Designing a nanobody against a heme-degrading monooxygenase

The target is heme-degrading monooxygenase from Halalkalibacterium halodurans: MVIVTNTSKITKGNGEKLIERFNKVGKVEFMEGFLGLEVLLTENTKDFDEVTVVTRWNTKDDFKNWTKSSAFRDAHSKREVPEYILENKISFYEVKVVRGPLTAAEAGNDSQAQAQ

The starting nanobody, numbered sequentially along its chain: QVQLVESGGGLVQAGGSLRLSCAASGLISRIQDMAWFRRAPGKEREFVAAIVLEVDVTYYADSVKGRFTISRDHAKNTVSLQMNSLRPEDTAVYYCAASRKVLFGFYDNPVNYDYWGQGTRVTVSA

Modelled complex:
Amino acid sequence: MVIVTNTSKITKGNGEKLIERFNKVGKVEFMEGFLGLEVLLTENTKDFDEVTVVTRWNTKDDFKNWTKSSAFRDAHSKREVPEYILENKISFYEVKVVRGPLTAAEAGNDSQAQAQ
Amino acid sequence: QVQLVESGGGLVQAGGSLRLSCAASGLISRIQDMAWFRRAPGKEREFVAAIVLEVDVTYYADSVKGRFTISRDHAKNTVSLQMNSLRPEDTAVYYCAASRKVLFGFYDNPVNYDYWGQGTRVTVSA
């Protein structure tokens, strides 16, 4: 499993414009190997807004296939990055460890106290 | 400030090959995408190939697919265009471009690129 972050630096006050574009089901939900998407707003920025789109995938190749799909291709018009996006950066993370919540019963014997 | 310098242009016969290189210098840590565009005599600038540097995702114009390969040298700050099976229609000035933005769906529009090289001439004779 991999996590891909796309962090955008946005003109002050315009972060909501990017966030709103993700407030509906898109074509990415139907891509092979897609595991989920979150949109993060960075707190306490001064001179700009910062928004991170987080996607989760089975493999890096599943992400790459998405980037080559028709979802990113405008068949009939010149494409411009929205003017409020000043710059952005992609980062890849290989997920090494996953821990989820447990109940006491799921953690094992009832005679044991949770240590952590 | 980023500077881009192209090299490797020249004269070649149809069916031949050339390799173009683009060297980037300056504040190169801000560059997310690099691309090649070309301008033939009397024509507008057209997209050739692009690469998203972090993930090595590549895109090609339909006219060059299967003949041209864009790649980067991880040890150097260079991007290359290998041009095979060259045709007279490939005659143009070739420009290197770079962007501070990741251009997955926006790679073929020159307005999305922040930095441009001076160009290198490629002439393909019949």

All structures and mutation outcomes here are inferred from computed predictions, not measured.

Step 1. Q: Can a variant with V55I, Y107Q and N109S out-bind the starting design, our first incumbent? A: No, it is predicted to fall short. Binder Gln107 loses the tyrosine's hydrogen bond to target Arg73, while binder Ser109 still bonds to the backbone of target Arg79 but stops packing against it. Binder Ile55 shifts from target Phe92 to Lys60 and Phe63. The blame cannot be divided from this step alone.

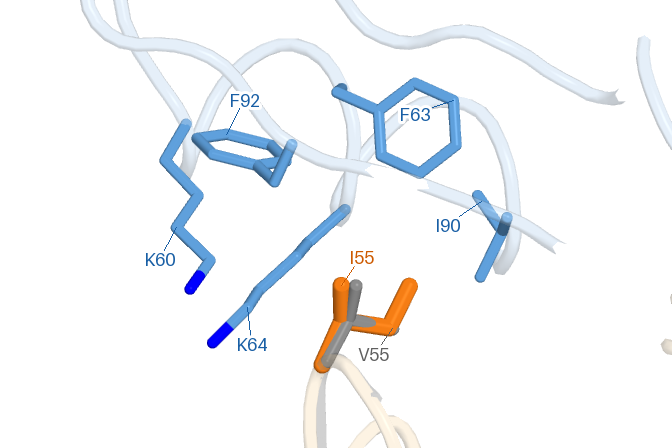
V55I, with the old side chain gray, the new one orange, and target Lys60, Phe63, Lys64 and Phe92 blue. The close-ups each come from a single predicted structure, whose polar contacts are dashed; the description keeps to bonds found in a majority of the models.

Step 2. Q: Is the K101F variant a stronger binder? A: No, it is expected to bind about as well, so the incumbent stays. In the binder's CDR3, Lys101 touches target Val81 and Leu86, and phenylalanine adds Ile85 and Glu87. However, binder Arg100 loses its backbone hydrogen bond with target Asn88, which may offset the wider contact.

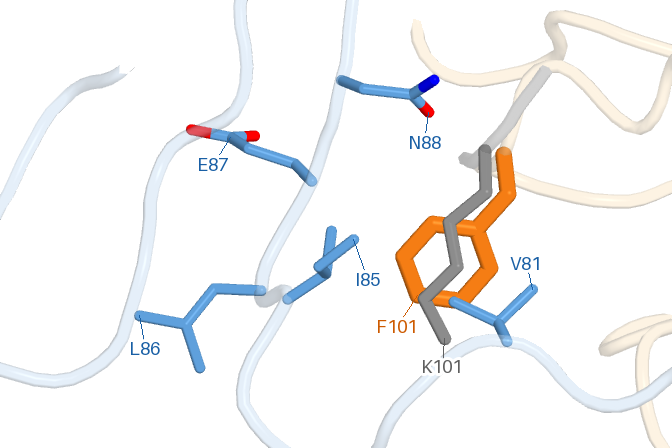
K101F beside target Val81, Ile85, Leu86 and Glu87.

Step 3. Q: Q32R, F104L and F106Y together: good idea or bad idea for binding? A: Neither, really. Predicted binding holds steady, and none is kept. Binder Tyr106 gains target His76, while binder Leu104 loses target Phe63. In CDR1, Arg32 trades packing against target Asn88 and Lys89 for a hydrogen bond to the Asn88 backbone. Gains and losses may cancel.

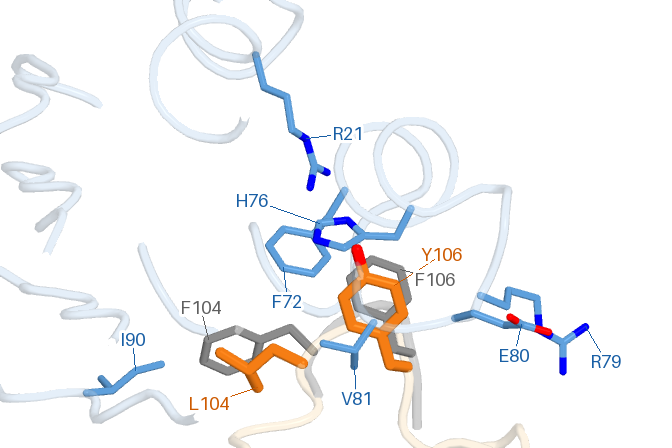
F106Y and F104L among target Phe72, His76, Arg79, Val81 and Ile90.

Step 4. Q: Is binding lost with N109S alone? A: Yes, computed binding declines. Binder Asn109 rests against target Arg79 and hydrogen-bonds to its backbone, whereas serine makes no lasting contact here. Binder Asn112 also loses its bond to that backbone. The longer amide probably helps hold CDR3 against this target loop, and it stays.

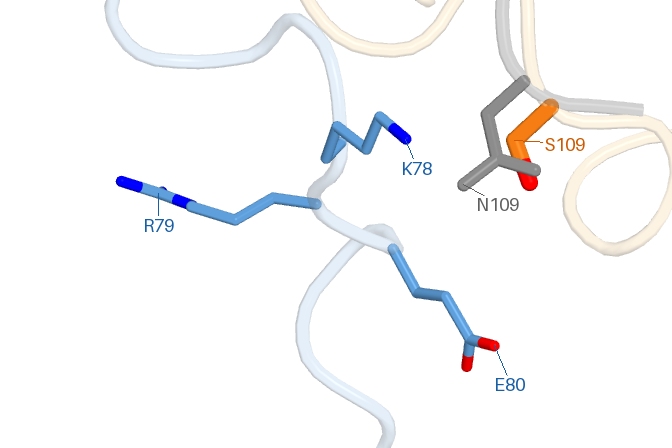
N109S near target Lys78, Arg79 and Glu80.

Step 5. Q: Can F104L with P110G out-bind the incumbent? A: No, the pair falls short in the prediction. Binder Phe104 contacts target Phe63, Thr67, Phe72 and Ile90, while leucine here keeps only Thr67 and Phe72. Binder position 110 makes no stable contact either way, though replacing rigid proline with glycine could loosen CDR3. Either mutation could be responsible.

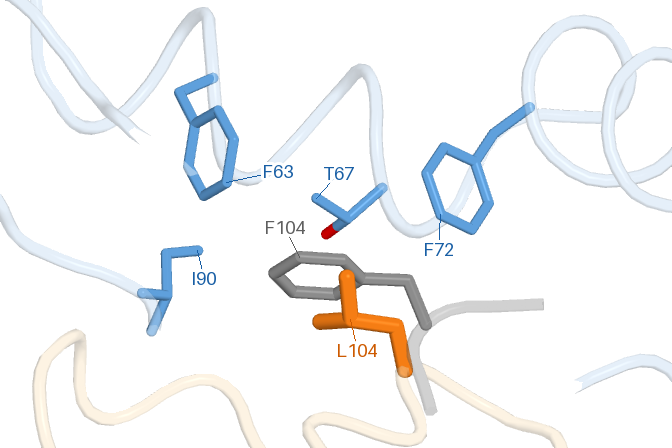
F104L with target Phe63, Thr67, Phe72 and Ile90.

Step 6. Q: Is the variant with T58D and N109W a stronger binder? A: No, it is modelled as a weaker one. In CDR2, Thr58 only grazes target Lys68, and aspartate adds a salt bridge and a backbone hydrogen bond there. Binder Trp109 still lies against target Arg79 but loses the bond to its backbone. That loss may outweigh the new charge pair, consistent with step 4.

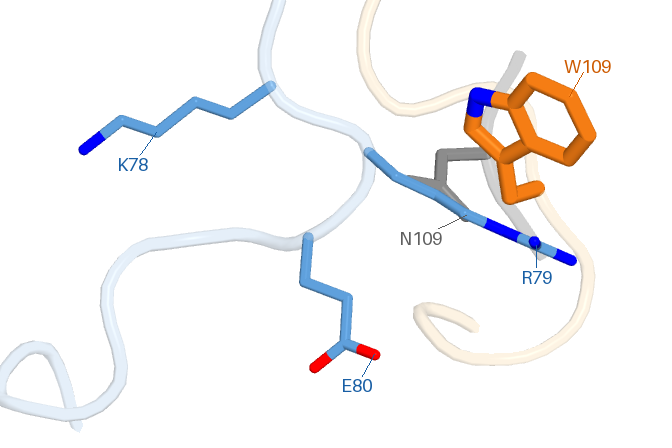
N109W beside target Lys78, Arg79 and Glu80.

Step 7. Q: How about F104Y: good idea or bad idea? A: Bad idea, as predicted binding drops. Binder Tyr104 keeps target Thr67 and Ile90 but loses both aromatic partners, Phe63 and Phe72. The added hydroxyl may be too polar or too bulky for this hydrophobic patch. The starting design remains the incumbent.

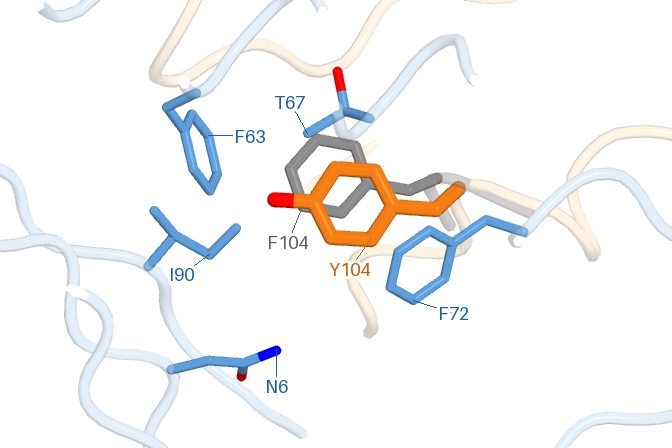
F104Y among target Asn6, Phe63, Thr67, Phe72 and Ile90.

Step 8. Q: Is binding lost with K101F and F106Y? A: No, a slight gain is predicted, and this variant becomes the incumbent. Binder Phe101 again spans target Val81, Ile85, Leu86 and Glu87. Binder Tyr106 keeps the old ring's contacts with target Arg79, Glu80 and Val81 and adds His76 and Pro82. Since K101F alone ties, the tyrosine probably supplies the edge, by itself or in combination.

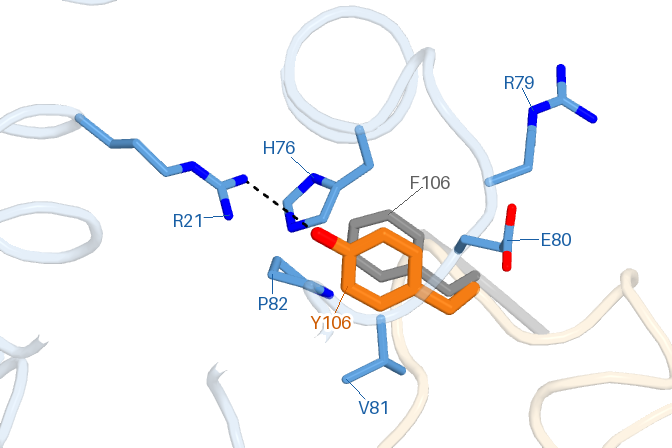
F106Y with target Arg21, His76, Arg79, Glu80, Val81 and Pro82.

Step 9. Q: Can the G105S variant out-bind the new incumbent? A: No, the prediction is a tie, and glycine stays. Binder Gly105 only brushes target Phe72, His76 and Arg79, while serine settles against His76 and hydrogen-bonds to it. A new hydrogen bond must repay the cost of displacing water, and this one may just break even.

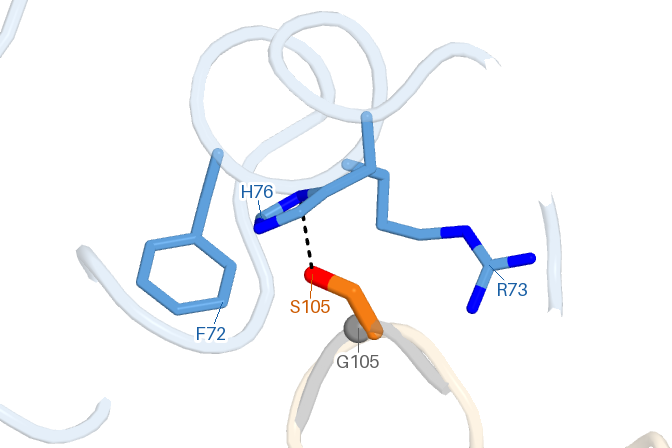
G105S near target Phe72, Arg73 and His76.

Step 10. Q: Is the F101D variant a stronger binder? A: No, it is predicted to be weaker. Binder Asp101 hydrogen-bonds to the backbone of target Asn88 but gives up the ring's packing against target Val81, Ile85, Leu86 and Glu87. Lysine and phenylalanine both offer this patch nonpolar surface. A short carboxylate offers little, and target Glu87 may repel it.

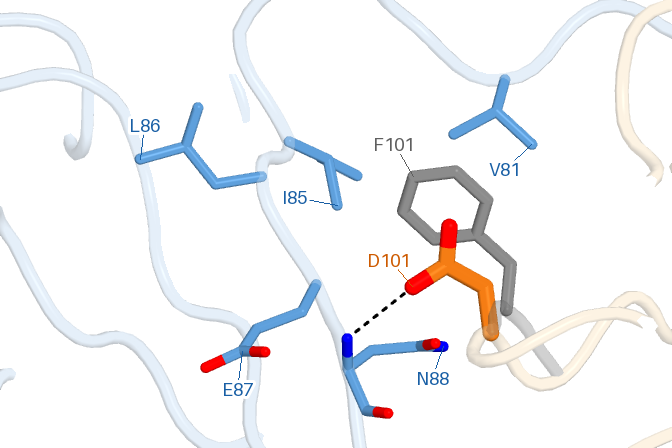
F101D beside target Val81, Ile85, Leu86, Glu87 and Asn88.

Step 11. Q: Now V57T: good idea or bad idea? A: Neither. Computed binding is about level, and valine stays. In CDR2, Val57 lies against target Lys64 and Lys68, while the similarly sized but more polar threonine keeps only Lys68. Binder Val55 picks up packing against target Lys64, perhaps compensating.

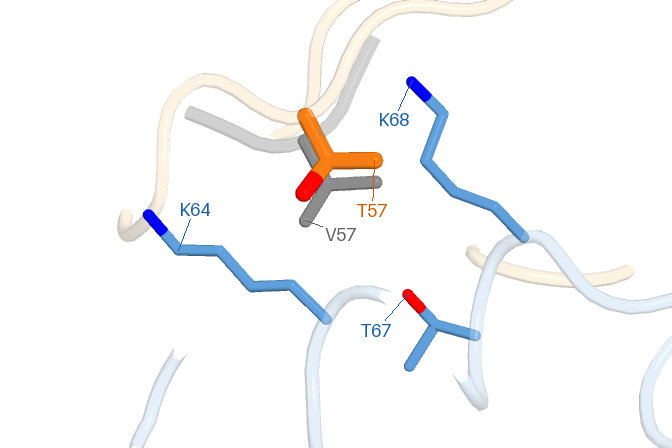
V57T next to target Lys64, Thr67 and Lys68.

Step 12. Q: Is binding lost with T58E? A: No, it is predicted to be preserved, and the incumbent stands. Like the threonine, binder Glu58 only skims target Lys68. Placing opposite charges near each other does not guarantee a salt bridge.

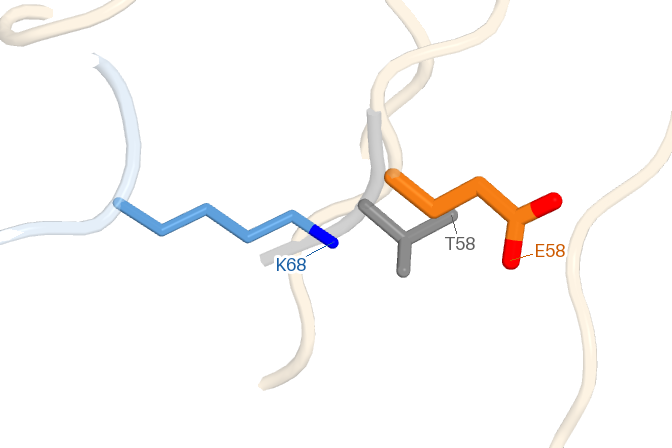
T58E beside target Lys68.

Step 13. Q: Can F104L on its own out-bind the incumbent? A: Yes, it is predicted to, and it is carried forward. Binder Leu104 keeps target Phe72 and Ile90 while releasing Phe63 and Thr67. Binder Tyr59 moves its hydrogen bond from the backbone of target Thr67 to the side chain. These contacts do not clearly explain the gain. Leucine also appears in the tie at step 3 and the loss at step 5, so either its companions there mask a benefit or its value depends on the surrounding sequence.

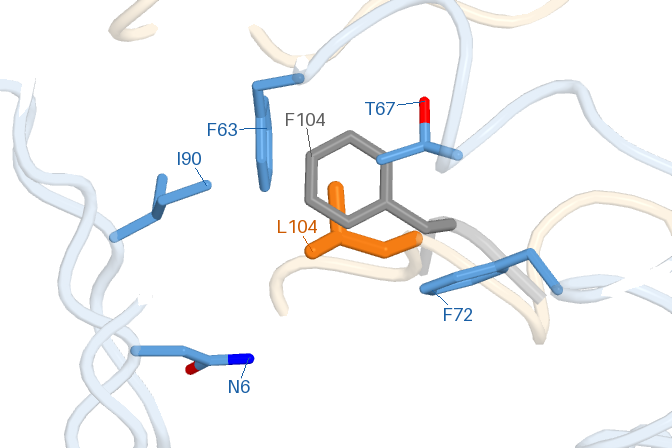
F104L among target Asn6, Phe63, Thr67, Phe72 and Ile90.

Step 14. Q: Is the variant with D33T, V52I and V57I a stronger binder? A: Yes, it is modelled as stronger, and all three are kept. Binder position 33, in CDR1, has no lasting target contact before or after. In CDR2, Ile52 loses valine's faint touch on target Ile90, and Ile57 meets target Lys64 just as valine does. The contacts leave the gain unexplained. The mutations may support the binder's own loops, but none can be credited alone.

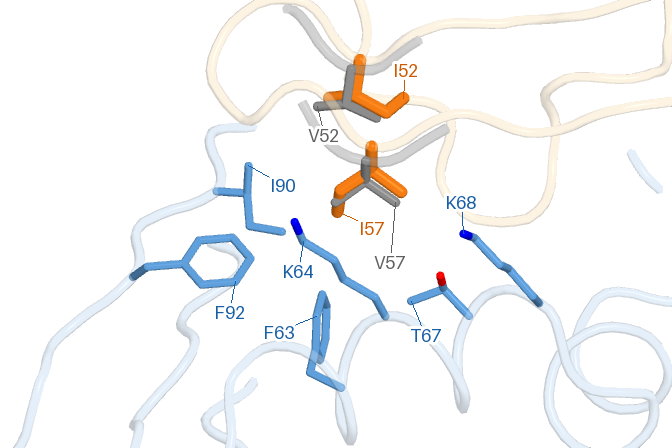
V57I and V52I with target Phe63, Lys64, Lys68, Ile90 and Phe92.

The best design carries D33T, V52I, V57I, K101F, F104L and F106Y, and is predicted to bind far better than the start, with a confidently modelled interface: QVQLVESGGGLVQAGGSLRLSCAASGLISRIQTMAWFRRAPGKEREFVAAIILEVDITYYADSVKGRFTISRDHAKNTVSLQMNSLRPEDTAVYYCAASRFVLLGYYDNPVNYDYWGQGTRVTVSA

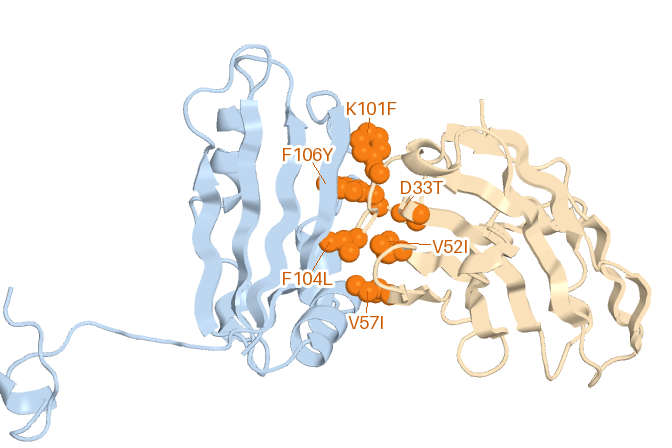
The final complex, with the target pale blue, the binder pale orange and the mutated side chains as orange spheres.

What does this target want from a binder? The predictions favor an interface carried by CDR3. Binder position 101 needs nonpolar surface for target Val81, Ile85 and Leu86, and phenylalanine there pairs well with binder Tyr106, which covers the loop around target Glu80 and, in the final model, hydrogen-bonds to target Arg21. Binder position 104 needs a hydrophobic side chain against target Phe72 and Ile90, preferably leucine in this background.

The favored design also keeps its polar anchors: binder Asn109 and Asn112 on the target loop's backbone, binder Tyr107 and Asp108 on target Arg73, and the backbone of binder Val102 on target Asn88. In CDR2, Val55, Ile57 and Tyr59 meet target Phe92, Lys64 and Thr67, respectively. The predictions argue against aspartate at binder position 101, tyrosine at 104 and giving up Asn109, and show no benefit from the added polarity of binder Thr57, Glu58 or Ser105.